# Editing a minibinder against a Dermabacter UPF0102 protein

The site on UPF0102 protein HMPREF1484_00109, from Dermabacter, poses a mixed chemical problem. One helix presents nonpolar side chains and a glycine, with charged and polar groups close by. A binder has to cover this surface while compensating for the water it strips from those groups.

Target sequence: MTITTEVDTRGADTLSTKKLGNLGEDIAADILTRAGYEILERNFSTRHGEIDIVALDGDTLVFIEVKTRRSLVMGSAVEAVDSRKVRKLRTMIGAYFLERSPQHSGVRLDAFGVFVMPGGHVDVTHLKAVGS

Starting binder, 83 residues: MDAFFRVAAANPDLRRFLESLSPETRERLRSRMSGFSESEIKELLRRPFGDRRKRQEFMEDAADNPELFEVLIELFSAMRRAQ

Nothing here is measured; all structures and binding effects are computational predictions. Each mutant is made from, and compared with, the template, meaning the best design so far. Residues belong to the binder unless assigned to the target.

## Q56E/I73P

Gln56, in helix 5, rests on target Leu98, and Ile73, in helix 6, on target Phe97 and Val107. The predicted verdict on this pair of edits is destabilizing for binding. The mutant cannot be placed reliably, but proline, lacking a backbone NH, may disturb helix 6.

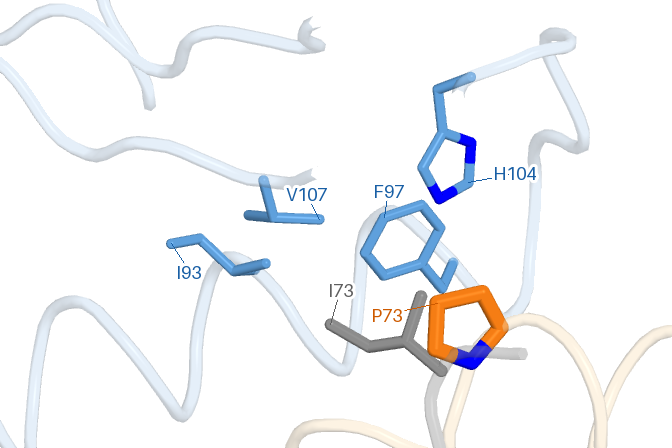
I73P near target Ile93, Phe97, His104 and Val107, with the old side chain gray, the new one orange and target residues blue. In every panel, a dashed line is a polar contact in that particular model; the text goes by what most predictions agree on, which may be fewer bonds.

## R52F/Q56L

Arg52 and Gln56 both touch target Leu98; the arginine also hydrogen-bonds to its backbone and pairs with target Glu99. The mutant is predicted to bind about as strongly as the template, which stays. Its geometry is uncertain, though Arg52's polar contacts seem dispensable.

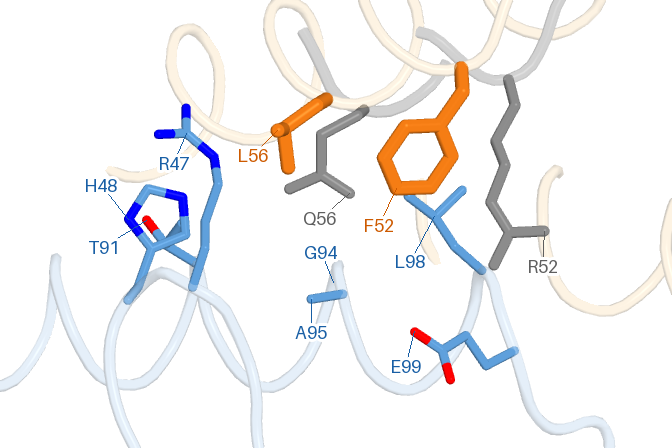
R52F/Q56L near target Arg47, His48, Leu98 and Glu99.

## Q56H/I73Q

Histidine replaces Gln56 beside target Leu98, and glutamine replaces Ile73 beside target Phe97 and Val107. The pair makes for a worse predicted binder. No dependable complex emerges; a polar amide may suit Ile73's nonpolar surroundings poorly.

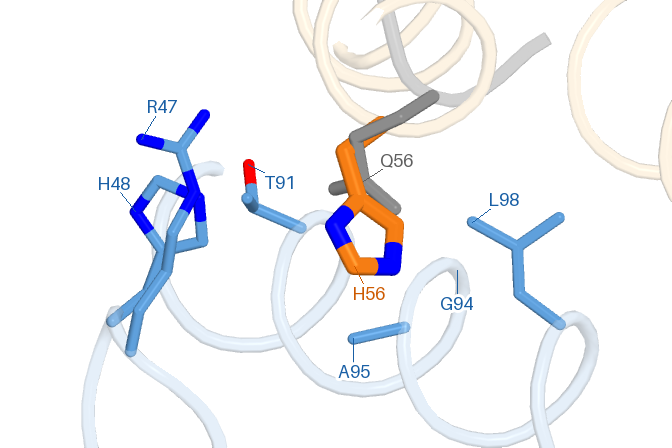
Q56H near target Arg47, His48 and Leu98.

## Q56E/M59I

Gln56 touches target Leu98, and Met59, one turn along, covers target Gly94. The computed verdict is strongly stabilizing for binding, and this mutant becomes the template.

Glu56 forms a salt bridge with target Arg47 and a hydrogen bond with target His48, taking over both from Glu60, which now pairs with target Arg87. Ile59 spans target Thr91, Gly94 and Leu98. Phe76 gains target Phe97 and Leu98, while Arg52 slips off that leucine. Better charge pairing and snugger packing may both contribute.

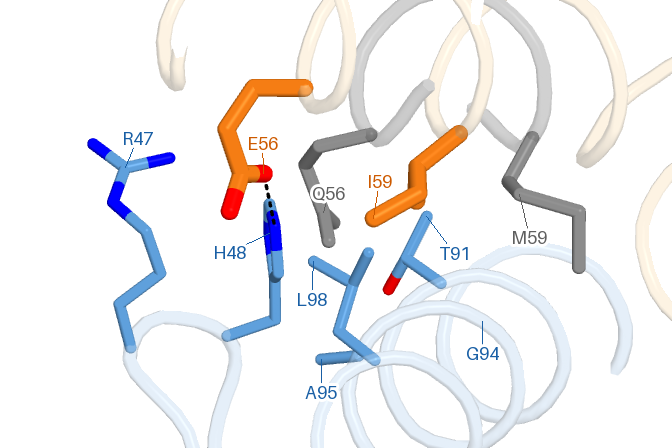
Q56E/M59I near target Arg47, His48, Thr91, Gly94 and Leu98.

## E60D/D64T

Glu60 and Asp64, in helix 5, both form salt bridges with target Arg87. The mutant is predicted to bind far less strongly than the template. Its placement is unresolved, but shortening one acid and removing the other probably loosens the hold on that arginine.

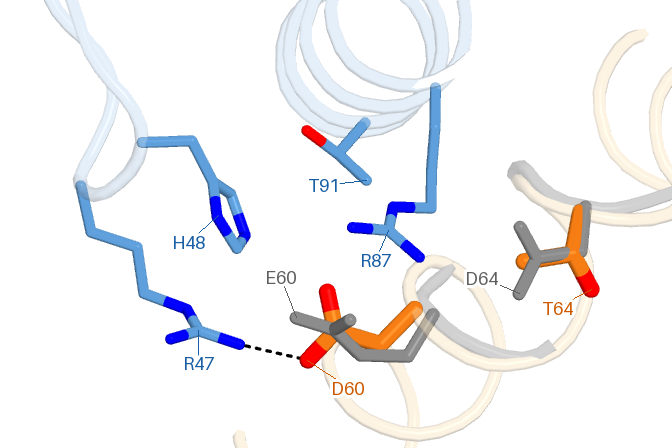
E60D/D64T near target Arg47, His48, Arg87 and Thr91.

## R55Q/I73V

Arg55, in helix 5, lies against target Leu98, and Ile73 against target Phe97 and Val107. These edits make for a better predicted binder, and both are carried forward.

Gln55 keeps target Leu98, while Val73 keeps only target Phe97. Arg52 returns to target Leu98, and Phe76 reaches target Gly94. The smaller valine may let helix 6 settle, and glutamine removes a positive charge near an arginine-rich site; neither effect is isolated.

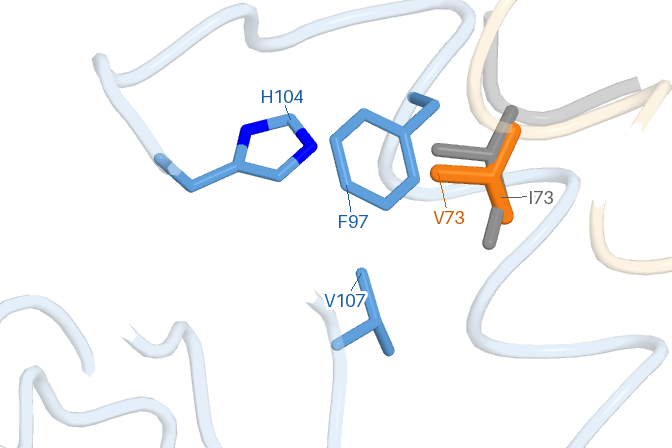
I73V near target Phe97, His104 and Val107.

## D51S/S77T

Asp51 sits in a loop without a lasting target contact, and Ser77, in helix 6, meets target Phe97. The predicted verdict is roughly neutral, so the template stays. Ser51 remains unengaged and Thr77 only grazes target Phe97, Ser101 and His104, suggesting that both positions are peripheral.

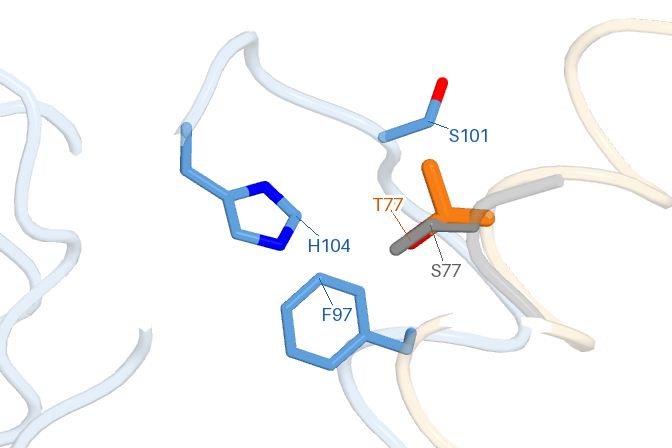
S77T near target Phe97, Ser101 and His104.

## A63Q/S77V

Ala63, in helix 5, nestles against target Arg87 and hydrogen-bonds through its backbone to target Arg90. Ser77 touches target Phe97. Predicted binding is far weaker than the template's, with no trustworthy geometry. Since position 77 tolerates threonine, which is shaped like valine, crowding by Gln63 is the likelier cause.

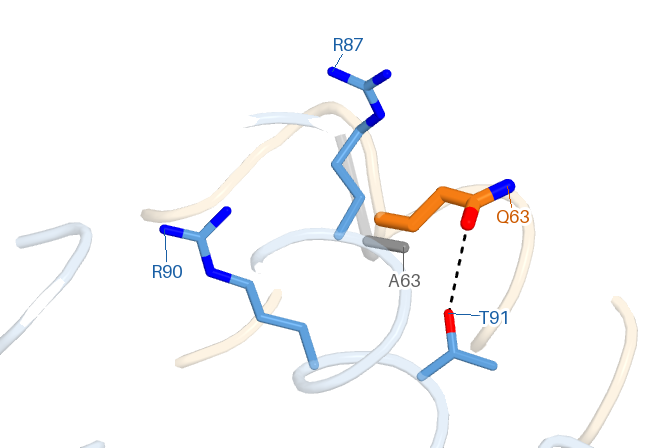
A63Q near target Arg87, Arg90 and Thr91.

## Q55M/E60L

Gln55 contacts target Leu98, and Glu60 pairs with target Arg87. The edits make for a much worse computed binder. New contacts cannot be assigned, but leucine cannot form a salt bridge, which again points to Glu60.

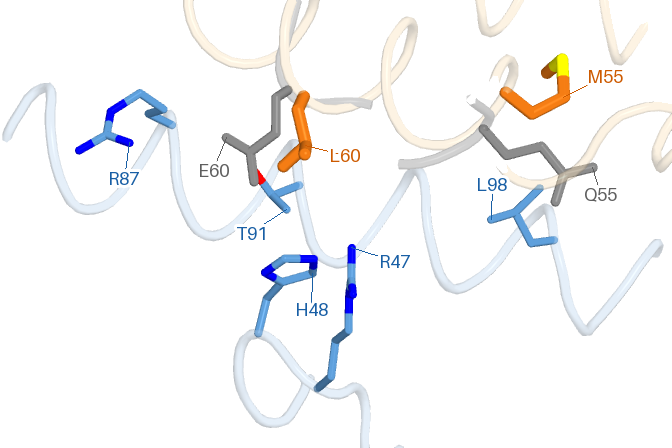
Q55M/E60L near target Arg87, Thr91 and Leu98.

## Q55K/S77T

Gln55 leans on target Leu98, and Ser77 on target Phe97. The modelled verdict is about neutral, and neither edit is kept. Lys55 holds the same contact, perhaps through its aliphatic stem, and Thr77 meets target His104. Arg52, Phe76 and Arg81 lose some packing at no evident net cost.

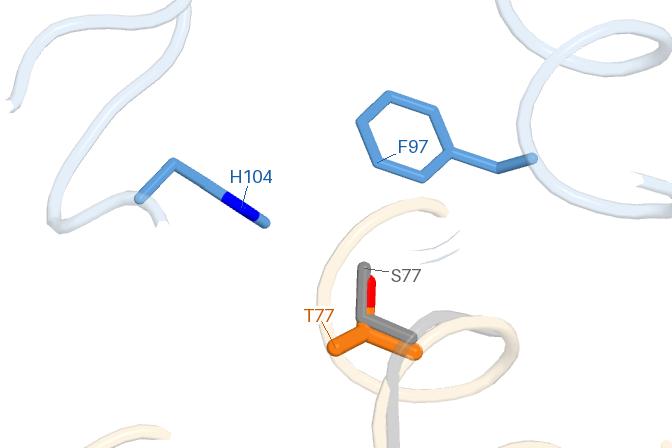
S77T near target Phe97 and His104.

## P48A/V73P

Pro48, in helix 4, has no stable partner on the target, while Val73 touches target Phe97. The mutant is expected to bind less strongly than the template. Pro73 retains that contact, but Ala63 and Arg81 lose hydrogen bonds to target Arg90 and Pro102, respectively. Despite new contacts from Leu72 and Arg80, proline plausibly shifts helix 6 unfavorably.

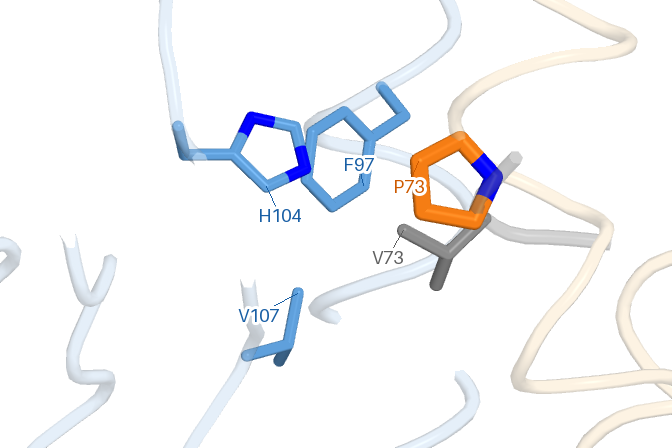
V73P near target Phe97, His104 and Val107.

## L72F/F76W

In helix 6, Leu72 skims target Gly94, and Phe76 covers target Gly94, Phe97 and Leu98. Enlarging both makes for a far worse predicted binder. Phe72 reaches the glycine, but Trp76 keeps only the leucine, and Glu56 loses its hydrogen bond to target His48. The added bulk may prop the helices apart.

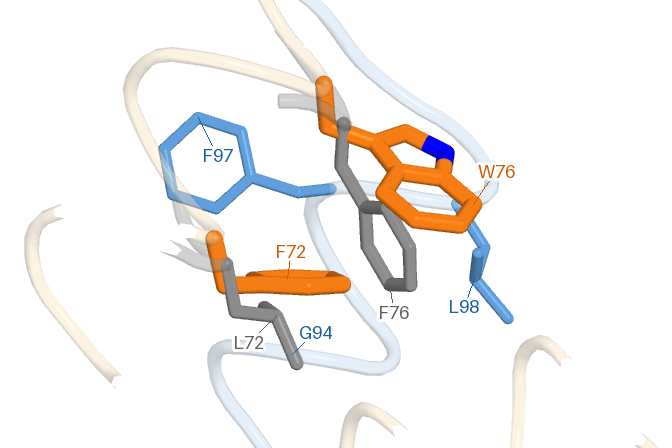
L72F/F76W near target Gly94, Phe97 and Leu98.

## E56D/D64E

Glu56 engages target Arg47 and His48, and Asp64 pairs with target Arg87. The computed verdict is essentially neutral, leaving the template unchanged. Both salt bridges survive, though the histidine hydrogen bond does not, so charge seems to matter more than length at these positions.

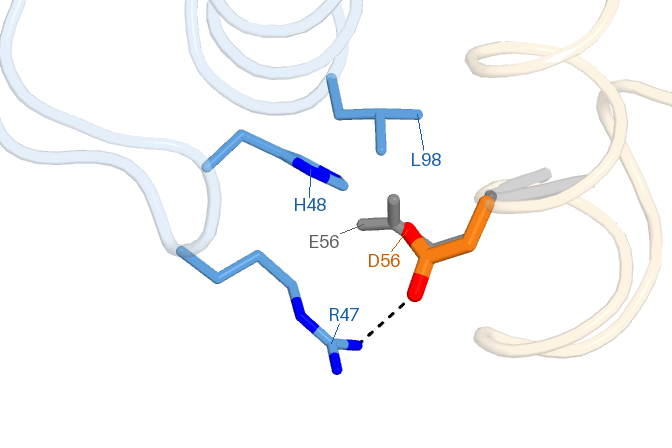
E56D near target Arg47, His48 and Leu98.

## A62L/R81P

Ala62, in helix 5, brushes target Arg90. Arg81, late in helix 6, hydrogen-bonds to the backbone of target Pro102 and touches target Gln103. The mutant is predicted to bind far less strongly than the template. Its arrangement is uncertain; proline would remove the hydrogen-bond donor, and leucine may add crowding.

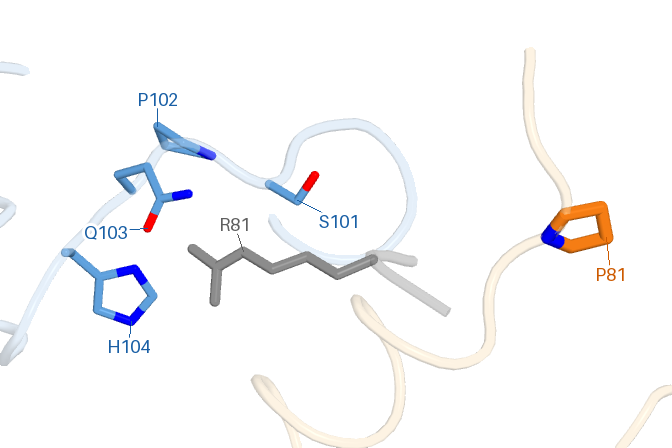
R81P, overlaid on the template's pose, near target Ser101, Pro102, Gln103 and His104.

## Q55V/R80E

Gln55 touches target Leu98. Arg80, in helix 6, hydrogen-bonds to that leucine's backbone and lies along target Glu99, Arg100 and Ser101. The pair makes for a far worse modelled binder, without a reliable placement. Glutamate cannot donate that bond and may repel target Glu99, while valine is a poor helix former.

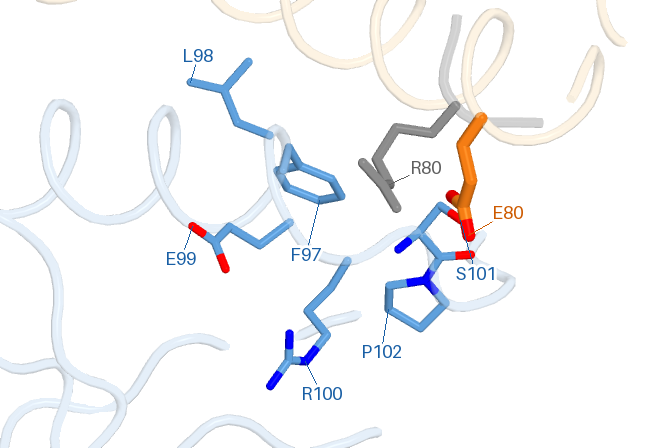
R80E, overlaid on the template's pose, near target Leu98, Glu99, Arg100 and Ser101.

## I59L/D64T

Ile59 sits on target Thr91 and Gly94, and Asp64 pairs with target Arg87. The predicted verdict is destabilizing for binding. Leu59 trades target Thr91 for target Ala95. Thr64 still touches the arginine, but the salt bridges from positions 60 and 64 both vanish, which probably explains part of the decline.

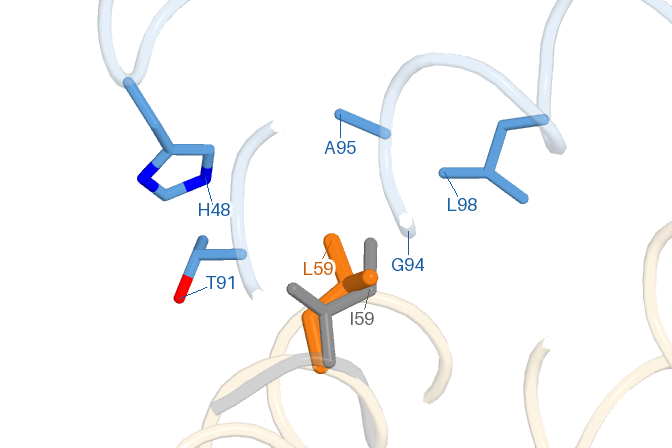
I59L near target Thr91, Gly94 and Ala95.

## I59H/R81E

Ile59 covers target Thr91 and Gly94, while Arg81 holds target Pro102 and Gln103. Computed binding is far weaker than the template's. His59 shifts to target Gly94 and Leu98, Glu81 only grazes target Ser101, and Glu56 loses its bond to target His48. New hydrogen bonds from Arg28 and Glu74 to target His104 apparently cannot offset a polar ring in the nonpolar patch and the lost arginine.

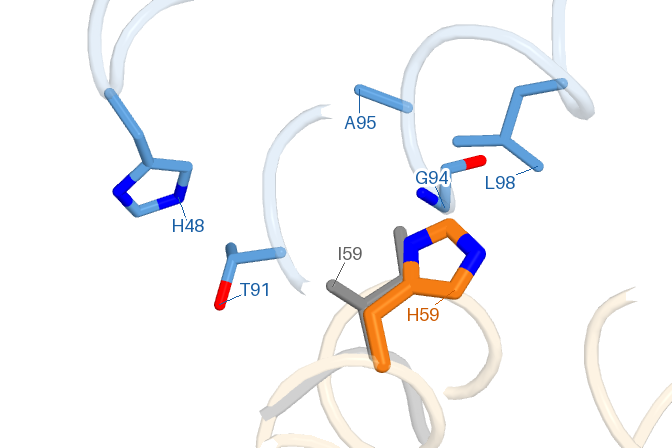
I59H near target His48, Thr91, Gly94 and Leu98.

## Q56E/M59I/R55Q/I73V

The best design carries these four edits. Its interface is confidently modelled, and its predicted binding is far better than that of the start.

Final sequence: MDAFFRVAAANPDLRRFLESLSPETRERLRSRMSGFSESEIKELLRRPFGDRRKQEEFIEDAADNPELFEVLVELFSAMRRAQ

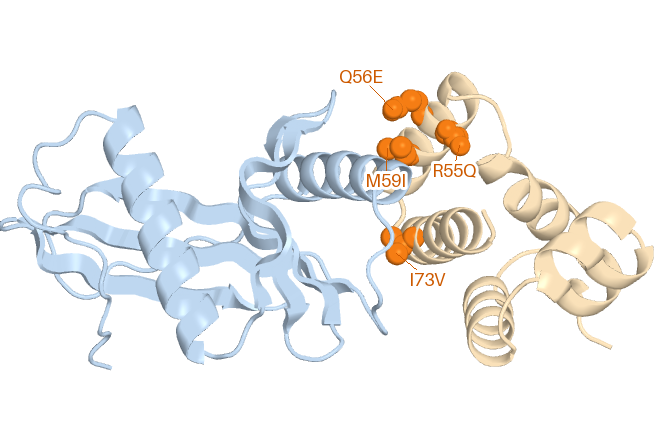
The final complex, with the target pale blue, the binder pale orange and side chains that differ from the start as orange spheres.

## What this target wants

Because edits come in pairs, the roles of single positions are inferences. The predictions favor a compact nonpolar center: Ile59 over target Thr91 and Gly94, Phe76 across target Gly94, Phe97 and Leu98, and Val73 against target Phe97.

Around it they favor acids, at position 56 for target Arg47 and at 60 and 64 for target Arg87. Either acid appears acceptable at 56 and 64, while glutamate is the safer choice at 60. Position 63 is best kept small, and arginines at 80 and 81 suit the target backbone where its helix runs into a loop. Positions 51, 55 and 77 tolerate some polar substitution.

The predictions disfavor proline in helix 6, polar side chains at 59 or 73, extra bulk beside target Gly94, and charge reversal at 80 or 81.